A binder at this site has to cover greasy side chains that lie among charged groups and exposed backbone. Burying the greasy ones pays, but polar groups that lose their water need new partners. The target is AmmeMemoRadiSam system protein A from Oceanispirochaeta, possibly one domain of it.

Target sequence: MGDLDLNHKEQEGLLDWVHAVIGVAFGHPEPVTPDFLREMPRCAVFVTLHLKGELRGCIGYMQSDKKLEEALRDAGESAAFKDYRFNPLSENEWNDIEVEVSLLSPMEEISGPDELIMGEHGALLAARGRQGLFLPQVASEQNWDRNSFMNQLCRKAGLPSDFWKKDSYTLYRFSARVYSLPILDEKYTD

Starting minibinder, 66 residues: MDEERLKKFIERAEEKAKEHPGGKVKHVFENRFDGDDYLVAIVKLENGEVLFASDNDDGEVPIDPR

This is the structural model for those sequences.
Amino acid sequence: MGDLDLNHKEQEGLLDWVHAVIGVAFGHPEPVTPDFLREMPRCAVFVTLHLKGELRGCIGYMQSDKKLEEALRDAGESAAFKDYRFNPLSENEWNDIEVEVSLLSPMEEISGPDELIMGEHGALLAARGRQGLFLPQVASEQNWDRNSFMNQLCRKAGLPSDFWKKDSYTLYRFSARVYSLPILDEKYTD
Amino acid sequence: MDEERLKKFIERAEEKAKEHPGGKVKHVFENRFDGDDYLVAIVKLENGEVLFASDNDDGEVPIDPR
């Protein structure tokens, strides 16, 4: 994850770039890719869109052979236009959308929920041919403790809420660098 | 799920796992994205990290994580 740290200027540039990429669908100019983004290592990425503080789309890619720039472009477009929970984004909505980018550490298998720190780790649960995944910030946003997180993770996978207490499963953890606006003091970010 | 599709996918996932020392296919599951179902495999590496393989276009694993 160290290679994924961005200063304030880079964070603003990244978020503005993803926003602009989505805008191409509405006829806005193709943005120039920032040099720092071209040089970043590949990782799993998620783009989250909020409209007036509410979730409007969130799609990411856990694995891809694509460069990070291309993966983020695809995630932004998918969050905007291919998230089945929402109609495709309209240009009016695009004007007011708030972009969040999550860059994930590599996942690692852990022996159980005791190795999760709520708010710091996201997790993927795999069992019975099913999977469920939450980003780290979801637990914080929902004020879930570890038990609640595990219950919800099972439900996300389409399994009974208490599945993790009764049956075998595999658990992976990861962390994320999450960038969103407003970023700290935008008046002076050097 | 089509058993022939699943068999072919597992074979491909095992081939991908062989590209890495000690790589092993750990899980196979079905996801849905943009109206299409696709298969995903988790490949565990010797260092404990994982890779994903899918039969989606470009090997992508799109997920809604919220």

All structures and binding effects here are computed, and however believable, none has been measured. Substitutions are always in the binder, and each step is compared with the running best, initially the starting design.

## Step 1: P65->A

Problem: What does P65->A do in the binder's tail loop?

Solution: Predicted affinity increases, making this the running best. Alanine keeps proline's packing on target F46 and L135 and its backbone hydrogen bond to L135, while trading target C58 for L133 and F134. A methyl group may settle into this hydrophobic spot more easily than a ring.

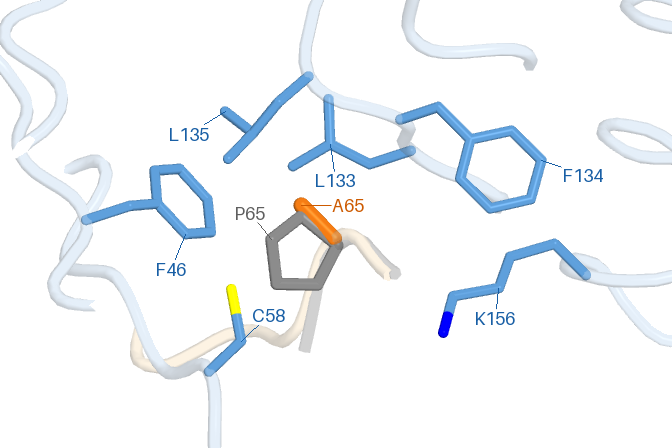
P65->A beside target F46, C58, L133 and L135, with the old side chain gray, the new one orange and target residues blue. Dashes in these pictures mark polar contacts in a single prediction; the description keeps to bonds found in a majority of the models.

## Step 2: V61->L and A65->K

Problem: How does the tail respond to V61->L with A65->K?

Solution: The design is far less likely to bind, by the model, which finds no reliable placement. V61 lay against target M62, and A65 against hydrophobic side chains. Burying lysine's charge there could be costly, though the pair obscures the cause.

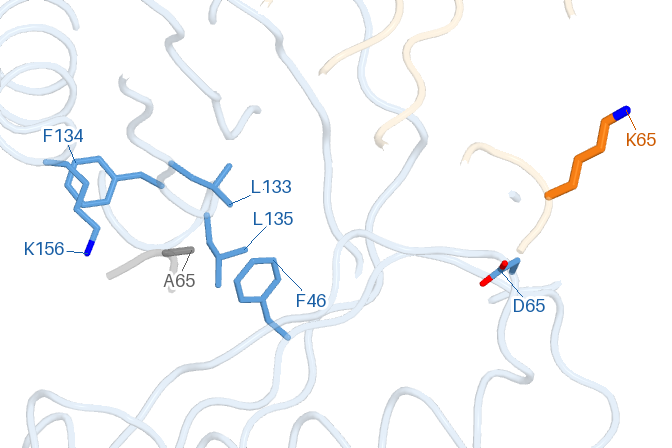
A65->K overlaid on the earlier pose, near target F46, L133 and L135.

## Step 3: H27->N and R66->Y

Problem: What follows from H27->N in the first strand and R66->Y at the tail's tip?

Solution: Predicted affinity is higher, and both substitutions join the running best. N27 keeps histidine's hydrogen bond to target T170 and adds one to Y172. Y66 gives up arginine's salt bridges to target E100 and E141, but hydrogen-bonds to E141 and extends its packing to L135. Either substitution, or both, could supply the gain.

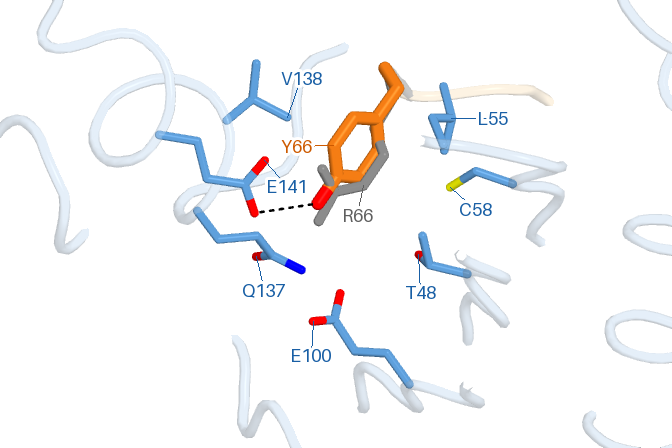
R66->Y among target T48, L55, C58, E100, V138 and E141.

## Step 4: F33->L and V61->A

Problem: What happens with two smaller side chains, F33->L and V61->A?

Solution: The pair is expected to hurt. F33 spanned target I59, S78 and K82, whereas leucine reaches only K82. A61 merely grazes target M62, losing valine's packing and backbone hydrogen bond. Either loss could matter.

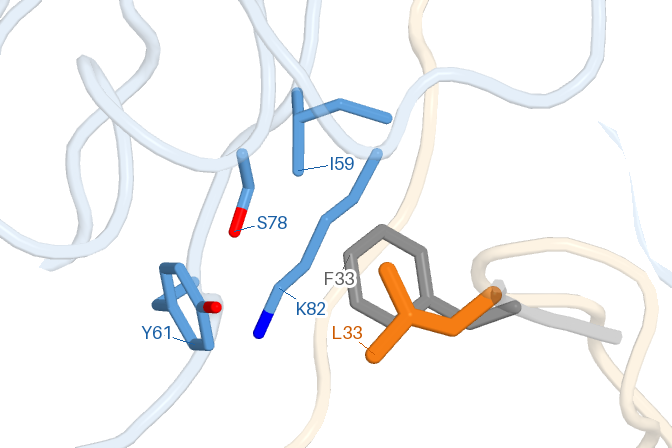
F33->L with target I59, Y61, S78 and K82.

## Step 5: A65->P

Problem: How does restoring proline, A65->P, play out beside Y66?

Solution: Predicted affinity decreases. Proline again touches target C58 rather than L133, and this time the backbone hydrogen bond to target L135 disappears, as does Y66's to target R85. The rigid ring probably unsettles the tail.

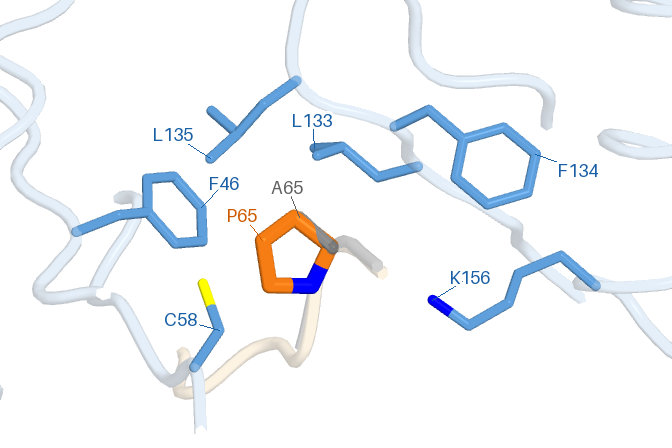
A65->P with target F46, C58, L133 and L135.

## Step 6: F29->K and D34->Y

Problem: What comes of F29->K in the first strand and D34->Y in the following loop?

Solution: The design is predicted to bind much more weakly, with no dependable binding arrangement. F29 covered target G129, R130 and Q131, and D34 rested on target K82. Losing the flat ring may be responsible, but this step cannot separate the substitutions.

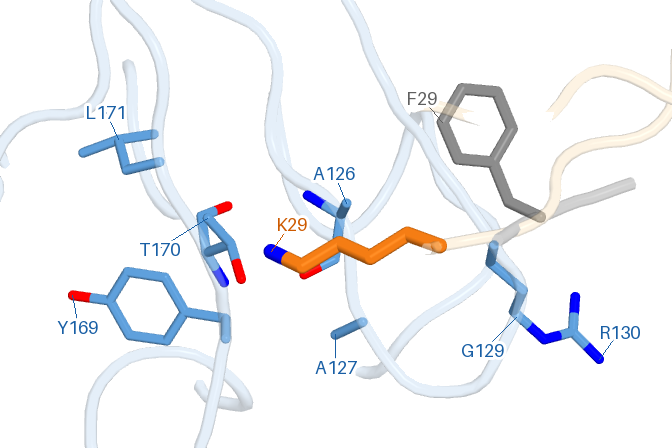
F29->K overlaid on the earlier pose, near target A126, G129 and R130.

## Step 7: A65->I

Problem: What is the effect of a larger hydrophobic residue, A65->I?

Solution: Predicted affinity decreases sharply, and the model cannot place the binder confidently. Isoleucine suits the chemistry of target F46, L133 and L135, so its branched bulk is the likely obstacle where alanine fitted.

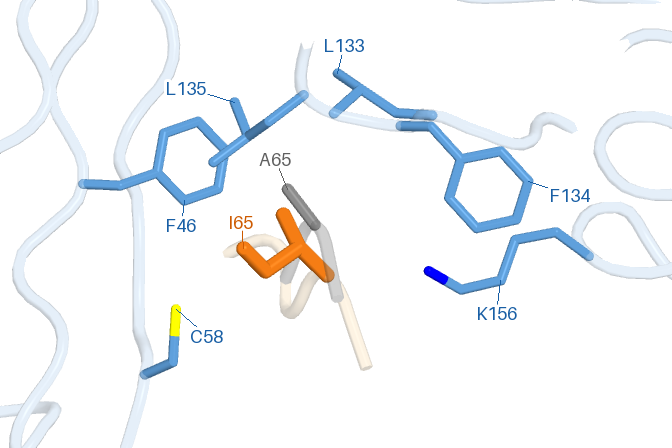
A65->I near target F46, L133, F134 and L135.

## Step 8: N27->F

Problem: How does the first strand take N27->F?

Solution: Predicted affinity is lower. Phenylalanine packs on target A126, A127 and G129 but cannot make asparagine's hydrogen bonds to target T170 and Y172. Neighboring binder K26 also loses its salt bridge to target E109. The new packing apparently fails to repay these polar losses.

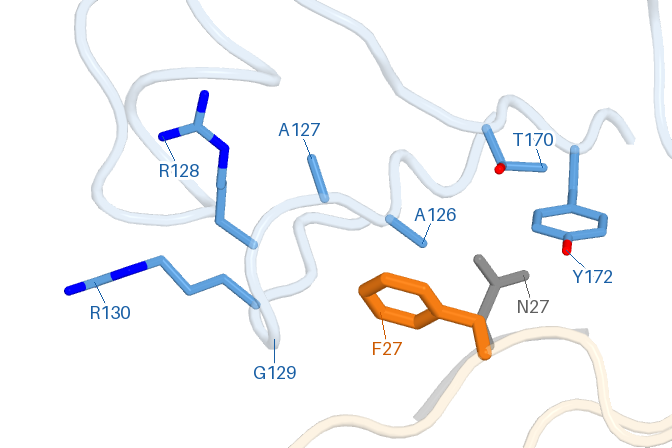
N27->F with target A126, A127, G129, T170 and Y172.

## Step 9: G59->L and P62->N

Problem: What do G59->L and P62->N do to the tail?

Solution: Together they are expected to hurt. Neither glycine nor leucine at 59 makes much contact. N62 trades proline's packing on target Y61 for target I59 and hydrogen bonds to target G60 and D74. Meanwhile, binder N31 and A65 lose their hydrogen bonds to target Q131 and L135, which may outweigh the gains.

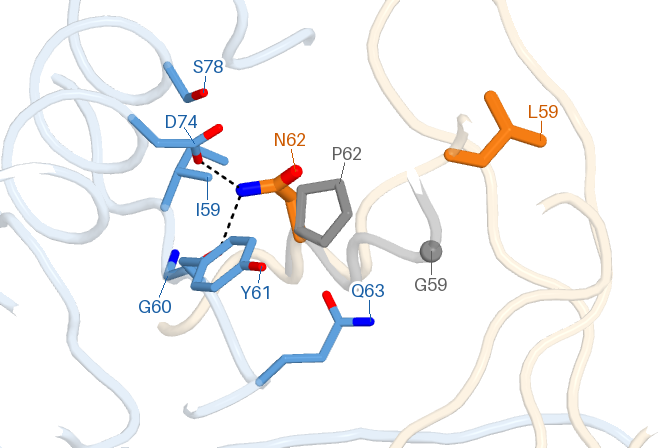
P62->N and G59->L with target I59, G60, Y61, Q63 and D74.

## Step 10: N27->Q

Problem: What difference does one extra methylene, N27->Q, make?

Solution: Binding becomes far less likely, by the model, and no trustworthy pose emerges. Glutamine might misplace the amide that bonded to target T170 and Y172. That hardly explains why it fares worse than phenylalanine, which has no amide at all.

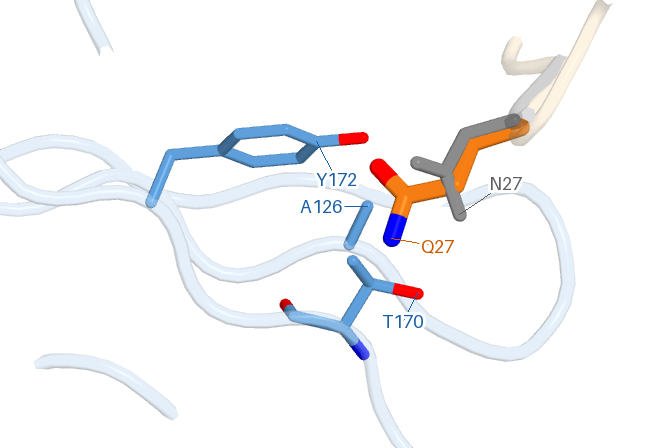
N27->Q overlaid on the earlier pose, near target A126, T170 and Y172.

## Step 11: F29->E

Problem: What results from making the first strand more acidic with F29->E?

Solution: Predicted affinity is much lower, and the binder's position becomes uncertain. Although target R130 offers an opposite charge, glutamate lacks the broad face that covered target G129 through Q131. Together with step 6, this suggests that packing matters more here than charge.

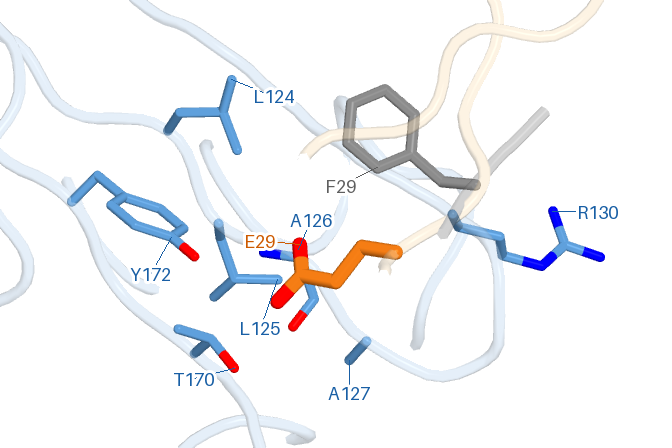
F29->E overlaid on the earlier pose, near target L124, A126 and R130.

## Step 12: E30->L

Problem: What about removing the neighboring charge with E30->L?

Solution: Predicted affinity is about the same, so the running best stands. Glutamate and leucine both meet target G129 through a backbone hydrogen bond, which needs no particular side chain.

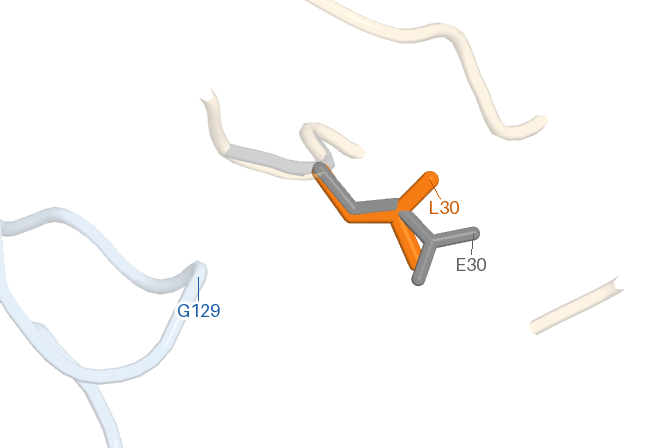
E30->L beside target G129.

## Step 13: E30->R

Problem: And what does reversing that charge, E30->R, do?

Solution: It is expected neither to help nor to hurt, and E30 stays. The backbone bond to target G129 persists, again suggesting that the side chain contributes little.

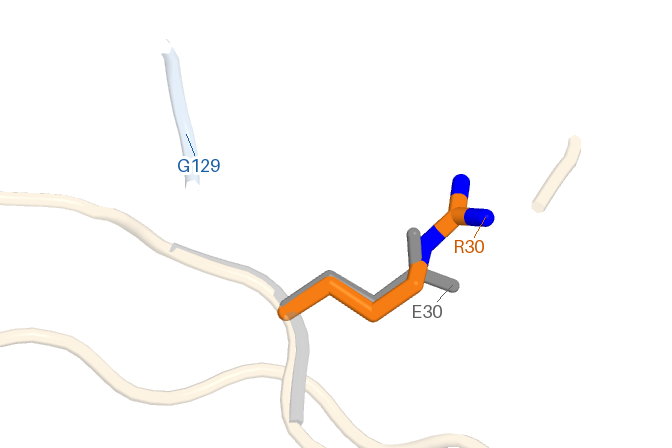
E30->R beside target G129.

## Step 14: K26->M and A65->K

Problem: How does K26->M combine with A65->K?

Solution: Far weaker binding is predicted, without a credible docked structure. Methionine cannot form K26's salt bridge to target E109. Lysine at 65, shared with step 2, is a suspect because it brings bulk and charge to alanine's hydrophobic spot, but it is never tested alone.

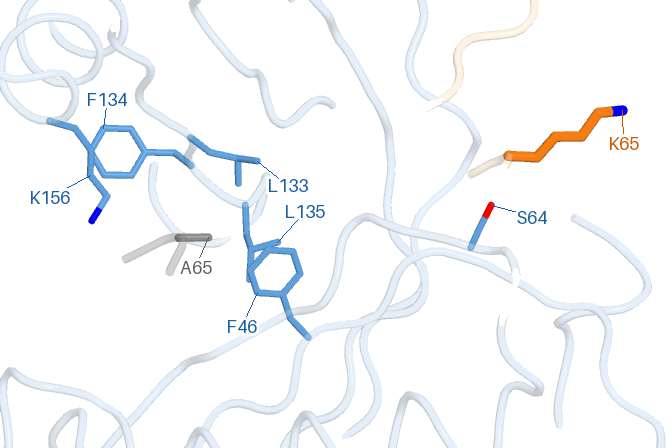
A65->K overlaid on the earlier pose, near target F46, L133, L135 and K156.

## Step 15: F33->M and F52->Y

Problem: What happens when F33->M accompanies F52->Y in the third strand?

Solution: Predicted affinity decreases. M33 loses target I59 and S78 and only brushes K82. Y52 keeps target M62 but loses M107 and L124, perhaps because its hydroxyl suits that greasy patch poorly. Both positions lose packing, so neither can be singled out.

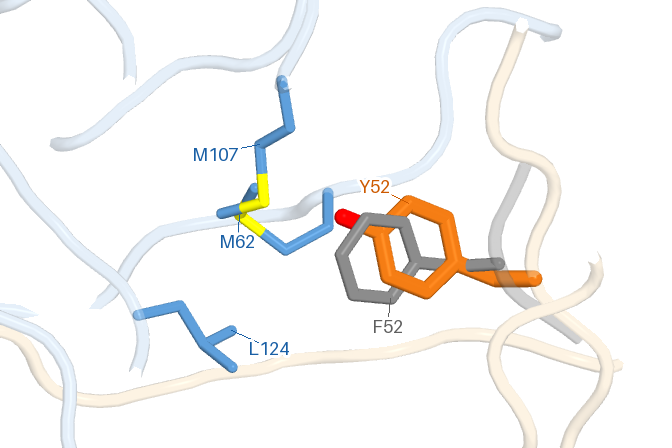
F52->Y with target M62, M107 and L124.

## Step 16: V61->L

Problem: What does V61->L do by itself?

Solution: The design is predicted to bind more weakly. Leucine still packs on target M62 but loses valine's backbone hydrogen bond to it, as alanine did. Valine's branching close to the backbone may hold the tail suitably extended. The milder decline suggests that A65->K contributed in step 2.

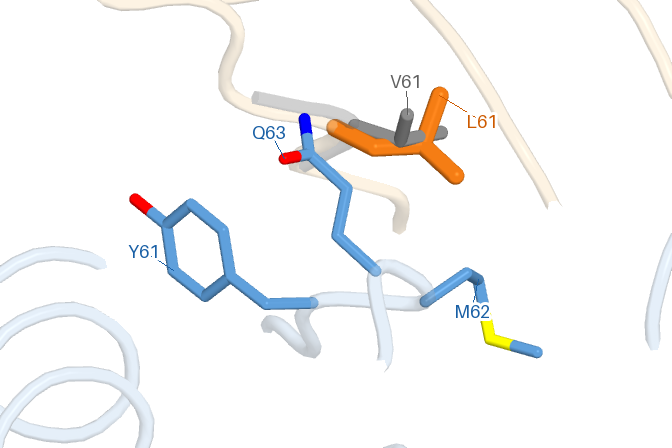
V61->L with target Y61, M62 and Q63.

## Step 17: I63->H and A65->M

Problem: How do I63->H and A65->M fare in the tail?

Solution: They are expected to hurt greatly. H63 gains a hydrogen bond to target Q131 but loses isoleucine's packing on target L133. M65 touches the same residues as alanine, yet loses the backbone bond to target L135. Polarity at 63, crowding at 65, or both may be responsible.

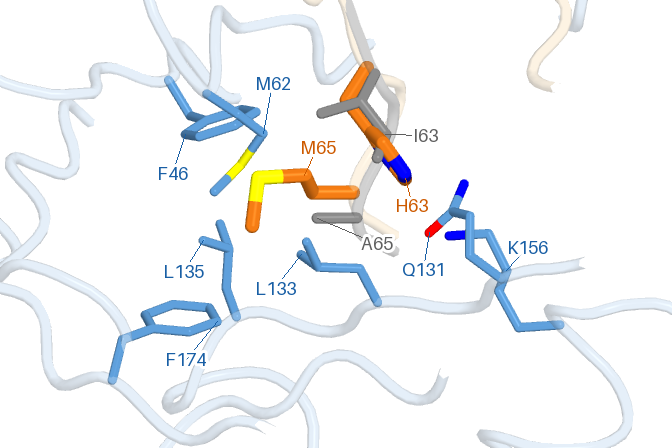
I63->H and A65->M with target F46, M62, Q131, L133 and L135.

## Step 18: G59->Y

Problem: What does a large ring, G59->Y, do near the tail's start?

Solution: Predicted affinity hardly changes, and the substitution is not kept. Glycine only skims target Q63, and tyrosine finds no lasting partner. This tolerance points tentatively to P62->N as the trouble in step 9.

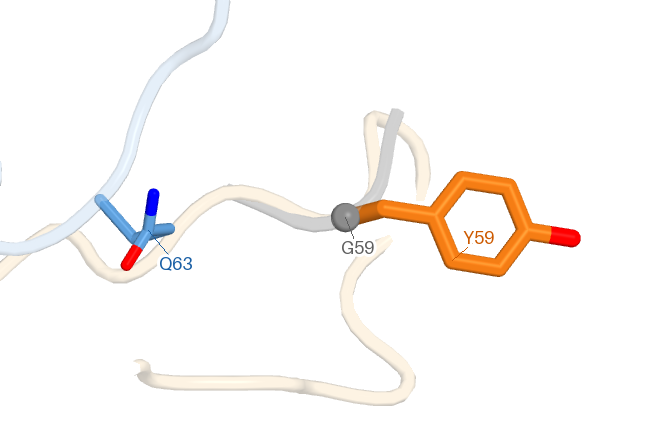
G59->Y near target Q63.

## What this target wants

The overall best comes from step 3 and carries H27->N, P65->A and R66->Y. Its modelled interface is confident, and it is predicted to bind far more tightly than the starting design.

Final sequence: MDEERLKKFIERAEEKAKEHPGGKVKNVFENRFDGDDYLVAIVKLENGEVLFASDNDDGEVPIDAY

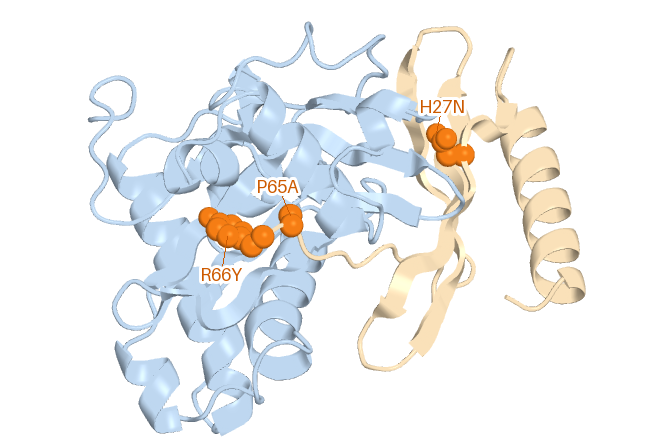
The final complex, with the target pale blue, the binder pale orange and the substituted side chains as orange spheres.

The predictions favor a tail that pairs with the target's backbone while covering hydrophobic side chains: valine at 61 against target M62, and isoleucine at 63 and a small alanine at 65 against target F46 and L133. Proline at 62 rests on target Y61, D64 forms salt bridges with target R85 and K156, and tyrosine at 66 combines packing with a hydrogen bond to target E141.

On the binder's strands, they favor asparagine at 27 for target T170 and Y172, and phenylalanine at 29 for target G129 through Q131. Phenylalanines at 33 and 52 also appear useful, though they are only changed in pairs. Binder positions 30 and 59 look tolerant.

The predictions argue against bulk at 65, charge at 29, glutamine or phenylalanine at 27, and substitutions that disturb the tail's backbone hydrogen bonds.